# A nanobody against a PIN domain nuclease

The target, a PIN domain nuclease from unclassified Syntrophobacterales (possibly one domain of the protein): MIAVDTNILVRYAVKDDRRQTLLATNFLASHQCYVLKTVLLELIWVLSSPLGYQLGRAMVVGRVRHILGLPTVAMEEALQAAQALDWYLGLVQSCRLNQILTNDSGY

The starting binder, a nanobody numbered sequentially along its chain: EVQLVESGGGLVQAGGSLRLFCAASGFTVSDYNMAWLRQAPGKRREWVALILTSGNLFYADSVKDRFTISRDNAKNTVSLQMNSLKPEDTAIYFCARADPEGNILWGQGTQVTVSS

Predicted structure:
Amino acid sequence: MIAVDTNILVRYAVKDDRRQTLLATNFLASHQCYVLKTVLLELIWVLSSPLGYQLGRAMVVGRVRHILGLPTVAMEEALQAAQALDWYLGLVQSCRLNQILTNDSGY
Amino acid sequence: EVQLVESGGGLVQAGGSLRLFCAASGFTVSDYNMAWLRQAPGKRREWVALILTSGNLFYADSVKDRFTISRDNAKNTVSLQMNSLKPEDTAIYFCARADPEGNILWGQGTQVTVSS
């Protein structure tokens, strides 16, 4: 089992270069990969940051869930990671809904 | 005082090279995710290169294989080596630091002009 590097996951998630995407896909298909919590946090940051790919939270969560659902991928503390992704996605929607319903910046 | 100061910009012919430097004071560059961005006239500021605290590197498609970001922890600087420059690379180049709260510290920028 190999602790996977954030670079491989970003290339797989964004598919911004055909050769690098193919290499990342083959790596994830041919090895038993382990995703550390620190790597997950880096992945989310690179995908979502205004200094990076600037993907919306729903897109980030969708891409991350796809990776974590691969048969060759295991996640450090998988239940906690899944709950954190649910919270991350729900918090964005909840904050927007609260602002609309309360007409206020509470929270 | 916490600040970023860019240098190394200038005028260069297409196909040429430049190296930009970002000197940080008041914090250690290896403790933060650092970035180079650029803004061409009349365009939005766009991401160019990232260096994470882990040392992982990421590049925008438009500069991949031509630009290299690096960090010198002894000098507390981040650099951008720019090779095979094109007129489309003409822009003000900014160094940036991201903190964990999402705030961004910007440098003043350095002008890069690539003539055809």

The site combined a helical surface, bearing target N7, V10, E42, W45 and V46, with a loop running from target S49 to Y53. Binder CDR2 lay across the helices, while framework, CDR1 and CDR3 side chains surrounded target L51.

All structures and changes in binding described here were computed, not measured. Each variant was built on and compared with the reference, the best design up to that point.

## The pocket around target L51

The A35F/A96L variant was predicted to lose much of the starting design's affinity. Both binder alanines, in CDR1 and CDR3, had rested against target L51, and the variant could not be placed reliably on the target. Together, the larger side chains probably filled space that this leucine needed.

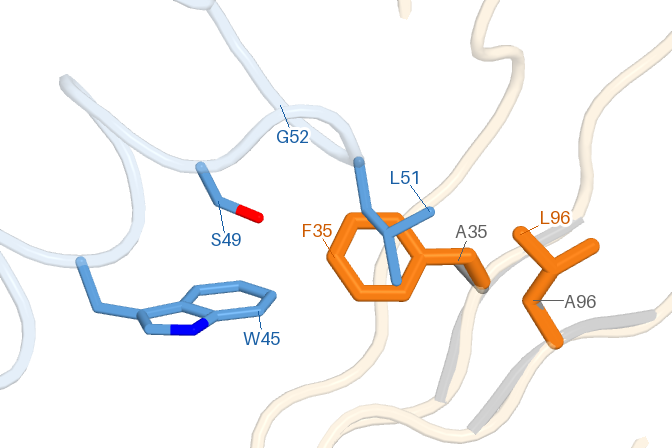
A35F/A96L laid onto the earlier pose, with old side chains gray, new ones orange and target W45, S49, L51 and G52 blue. Each close-up shows one of several predicted models, with close polar atoms joined by dashes; some don't hold up in repeat predictions, and the text doesn't count them.

## The helix bearing target E42 and W45

Against the target, N33I/L52F/S54K performed far worse than the reference in the model. Binder N33 in CDR1 had touched target W45; in CDR2, L52 had covered target E42, W45 and V46, and S54 had hydrogen-bonded to E42. No dependable complex emerged, although a lysine might have been expected to suit that glutamate.

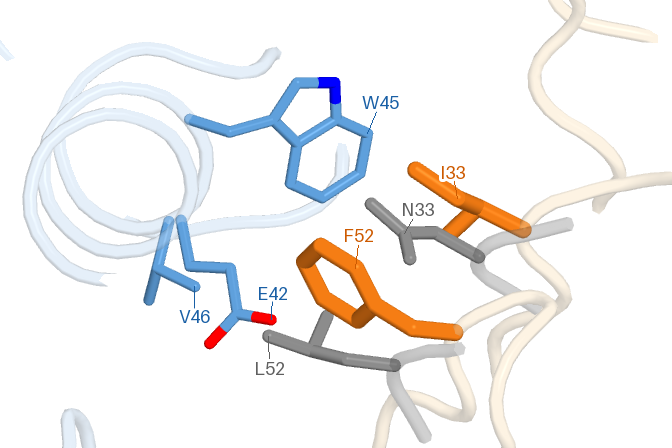
L52F and N33I beside target E42, W45 and V46.

L52Y seemed, by prediction, to hurt binding severely. The binder leucine's fit against target E42, W45 and V46 gave way to an uncertain arrangement. This single edit suggested that the spot had little room for a rigid ring with a polar tip.

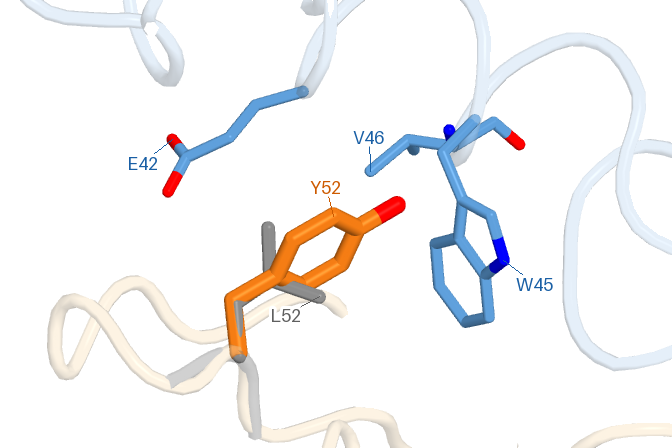
L52Y laid onto the earlier pose, near target E42, W45 and V46.

The N33Q variant was expected to lose affinity sharply. Glutamine kept the amide that had lain against target W45 and added only a methylene, yet the binding mode became unclear. Reach or shape apparently mattered at binder position 33.

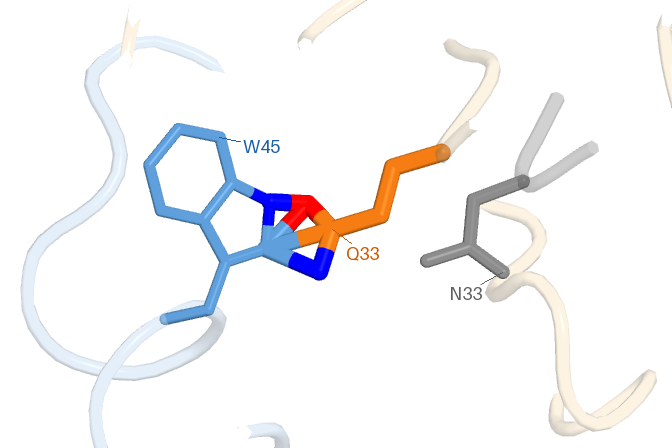
N33Q next to target W45.

L50F/Y59R/A98L performed far below the reference in the calculation. Binder L50 in CDR2 and A98 in CDR3 had both met target W45, with L50 also reaching target L51, whereas binder Y59 only grazed target Y53. Crowding around the tryptophan was plausible, but no trustworthy structure showed which edit was responsible.

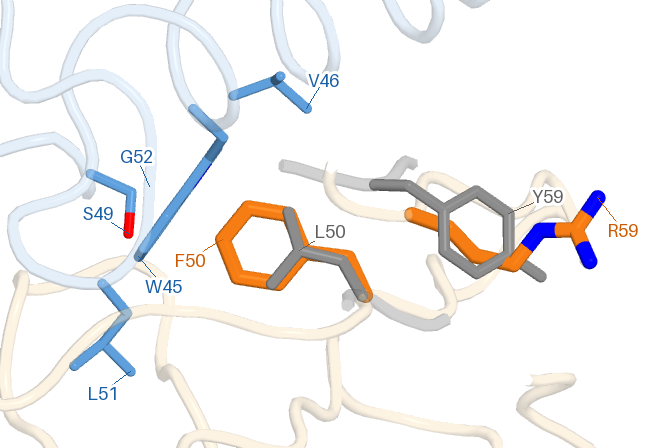
L50F and Y59R, shown with target W45, V46, S49, L51 and G52.

## The CDR2 face and neighboring CDR1

L50F/L52V/F58Y appeared to hurt predicted binding. Binder F50 kept target W45 but exchanged target L51 for V46 and G52, while the shorter binder V52 no longer reached V46. Binder Y58 retained the phenylalanine's contacts with target N7, V10 and V46 and added a hydrogen bond to E42. That bond evidently did not offset the other changes, perhaps because the nonpolar surfaces fitted less well.

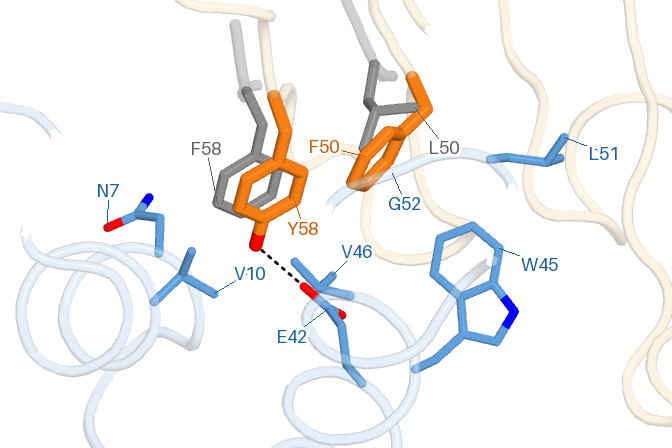
F58Y and L50F among target N7, V10, E42, W45, V46, L51 and G52.

A large loss of affinity was predicted for N33D/L50M/F58Y. The edits placed a charge where the binder had touched target W45, a flexible chain where it had met W45 and L51, and a hydroxyl near N7, V10 and V46. With the complex unresolved, their effects could not be separated.

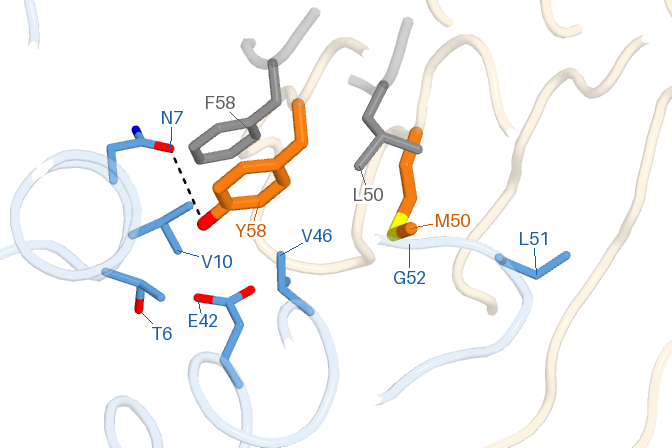
F58Y and L50M, with target T6, N7, V10, E42, V46, L51 and G52.

L52M/S54F fared far worse than the reference in the model. It replaced the branched binder leucine over target E42, W45 and V46 and removed the serine hydroxyl that had bonded to E42. No convincing placement was found; setting a nonpolar ring beside a carboxylate may have contributed.

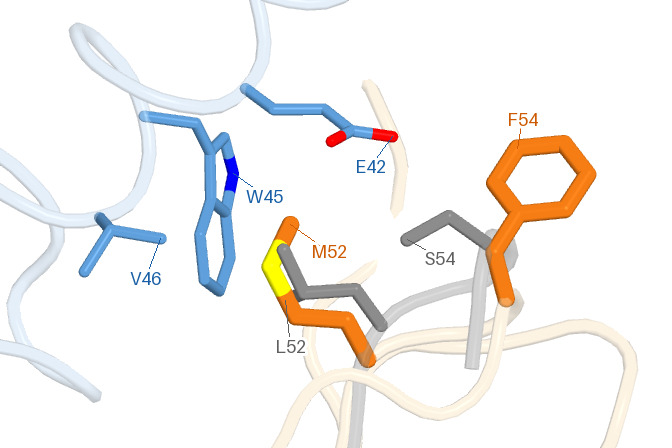
L52M and S54F near target E42, W45 and V46.

N33Y/T53K seemed to weaken binding in the prediction. Binder N33 had leaned on target W45, and T53 in CDR2 had only brushed target E42. Aromatic stacking and a salt bridge were conceivable, but the model was too uncertain to support either.

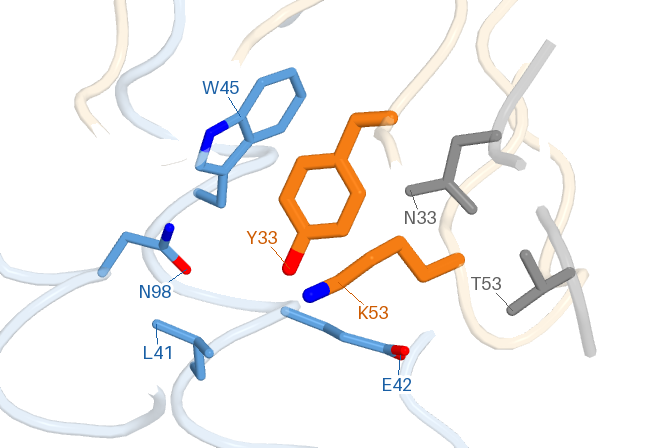
N33Y and T53K, shown with target L41, E42, W45 and N98.

## The acidic patch at target D5 and E42

The N33H/N56K/L57I variant was predicted to gain affinity, and it became the reference. In CDR2, binder N56 had hydrogen-bonded to target D5, N7 and E42. K56 instead formed salt bridges with D5 and E42 and a hydrogen bond to target T6, as suited a long cation between acids. Binder H33 stayed against target W45, and I57, like the leucine before it, scarcely met target N7. The lysine offered the clearest explanation, although it was not tested alone.

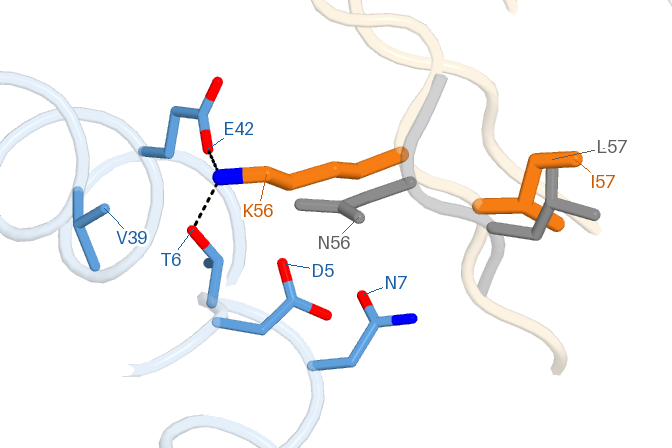
N56K and L57I beside target D5, T6, N7, V39 and E42.

## The CDR1 contact with target W45

H33V performed far worse than the new reference in the calculation. The binder histidine had lain against target W45, and with valine the complex lost definition. A nonpolar side chain was evidently not enough; the branched valine may have matched the indole poorly.

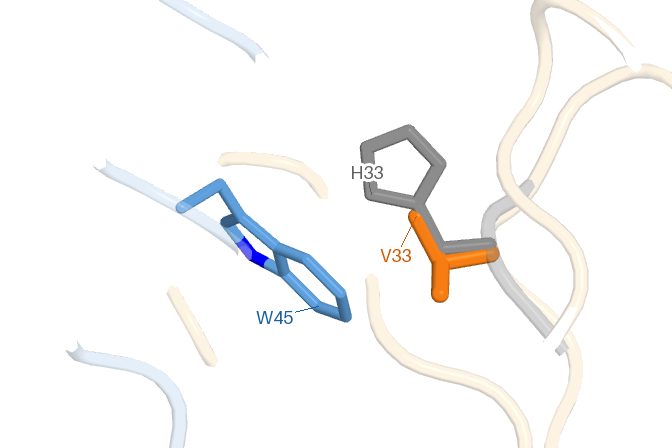
H33V laid onto the earlier pose, next to target W45.

H33W/F58D looked very harmful to modelled binding. It enlarged the binder ring beside target W45 and put a carboxylate where F58 had covered target T6, N7, V10 and V46. No reliable structure resulted, and either crowding or charge against the valines could have been the cause.

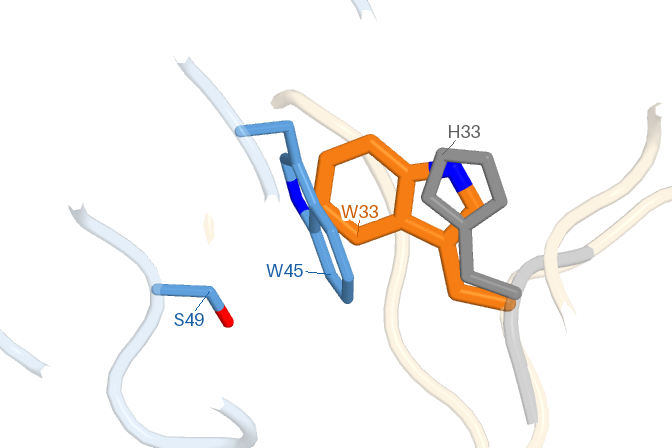
H33W laid onto the earlier pose, near target W45 and S49.

The H33Q variant was expected to lose much of the reference's affinity. As before, glutamine in place of the residue touching target W45 left the binding mode in doubt. Asparagine and histidine both carry a flat polar group one methylene from the backbone, a geometry that this position may have required.

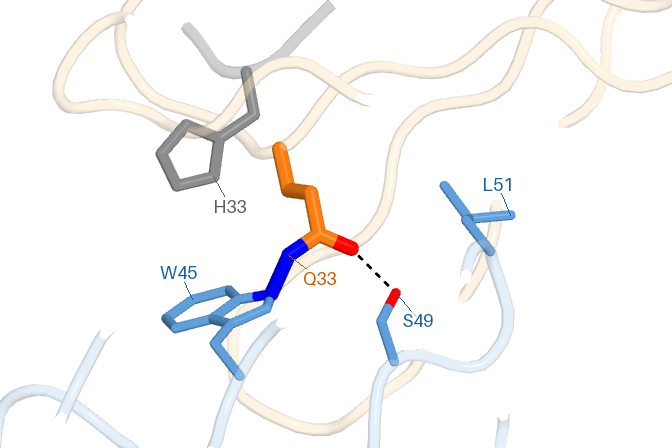
H33Q with target W45, S49 and L51.

## The surface around target V10 and V46

F58L/E101D outperformed the reference in the model and replaced it. Binder L58 kept the nonpolar contact with target N7, V10 and V46 but gave up T6, so an aromatic ring appeared unnecessary. Neither residue at position 101, in CDR3, touched the target consistently.

Elsewhere, binder D61 came against target D17, and binder K64 lost its salt bridge to that residue. Binder L50 left target L51, and binder K56 packed less against target E42 while keeping the salt bridge. These shifts did not explain the gain, and neither edit could be credited alone.

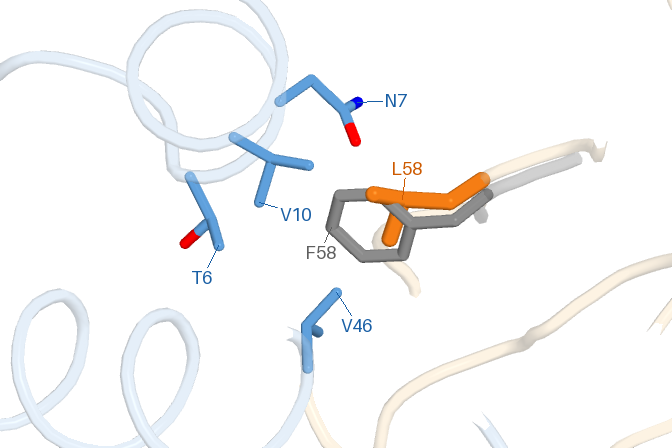
F58L beside target T6, N7, V10 and V46.

L50Y/L52Y seemed to damage predicted binding badly. Binder L50 had been touching target W45 and V46, and binder L52 target E42 and W45. The tyrosines yielded no credible complex, consistent with the crowding inferred for L52Y alone.

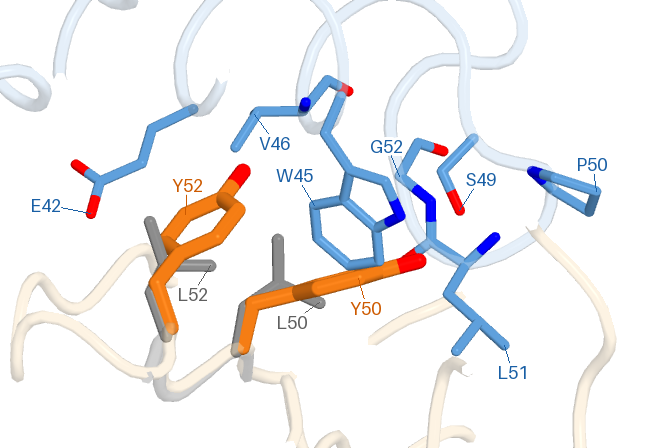
L52Y and L50Y laid onto the earlier pose, with target E42, W45, V46, S49, P50, L51 and G52.

## CDR3 and the loop from target S49

The K56D/A98L/I104N variant was predicted to suffer a large drop in affinity. Aspartate reversed the charge that had paired with target D5 and E42, leucine added bulk at target W45, and asparagine made the CDR3 contact with target P50 and L51 polar. Repulsion between the acids was a likely contributor, but the variant's position was too uncertain to tell.

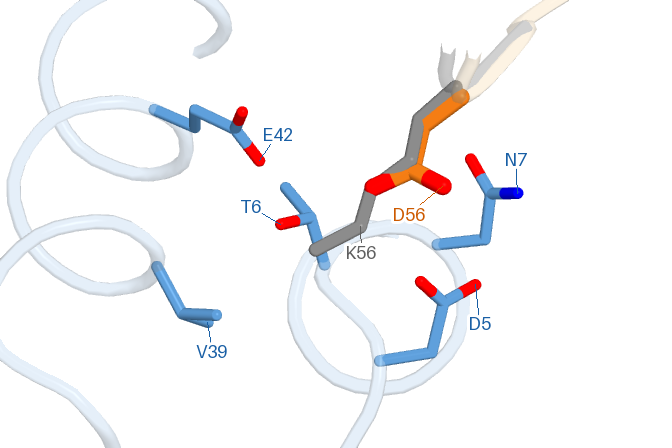
K56D laid onto the earlier pose, among target D5, T6, N7, V39 and E42.

A98E performed better than the reference in the calculation and was carried forward. The binder alanine had merely rested on target W45; glutamate kept that contact and added hydrogen bonds to W45 and S49. The position could therefore hold a longer side chain, and the gain probably came from a carboxylate that found donors in the indole and the serine.

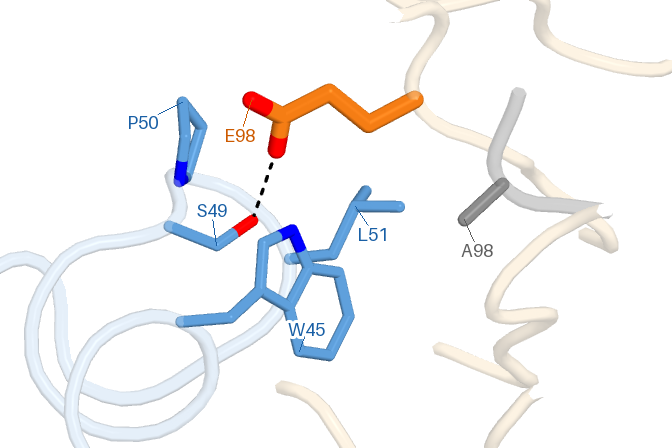
A98E near target W45, S49, P50 and L51.

R97Y seemed binding-neutral in the prediction, and the reference was retained. Arginine and tyrosine at this CDR3 position both made only glancing contact with target L51, which probably left their different chemistry little to act on.

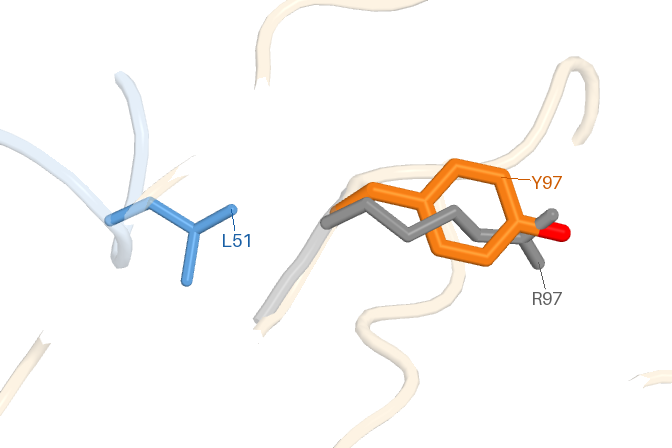
R97Y next to target L51.

## What the target wanted from a binder

The best design carried N33H/N56K/L57I/F58L/A98E/E101D and was predicted to bind far better than the starting nanobody, with a confidently modelled interface.

Its sequence: EVQLVESGGGLVQAGGSLRLFCAASGFTVSDYHMAWLRQAPGKRREWVALILTSGKILYADSVKDRFTISRDNAKNTVSLQMNSLKPEDTAIYFCAREDPDGNILWGQGTQVTVSS

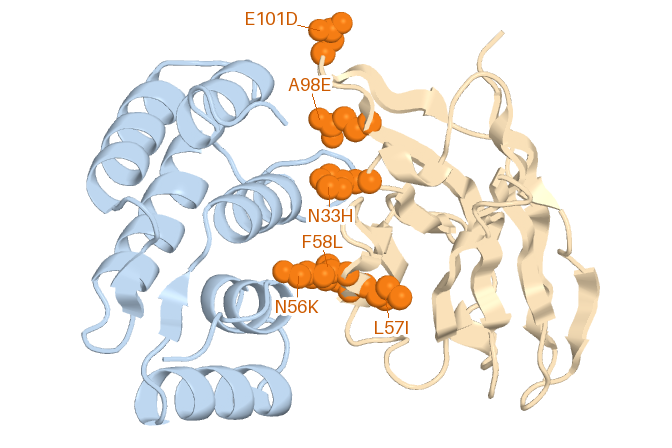
The final complex, with the target pale blue, the binder pale orange and side chains that differ from the start as orange spheres.

The predictions favored a nonpolar pocket for target L51, formed by binder A35, L37, W47, A96, I104 and W106, with the alanines left small. Over the helices they favored leucines at binder positions 50, 52 and 58. Target W45 was best matched by a compact, flat, polar side chain at binder 33, histidine or asparagine, and by glutamate at binder 98, which also reached target S49. At the acidic patch, the preferred design offered K56 to target D5 and E42, and the hydroxyl of S54 to E42.

The predictions argued most directly against tyrosine at binder 52 and glutamine or valine at 33. On the weaker evidence of combined edits, they also disfavored filling the pocket for target L51, aromatic rings at binder 50 or 54, and aspartate at 56 or 58.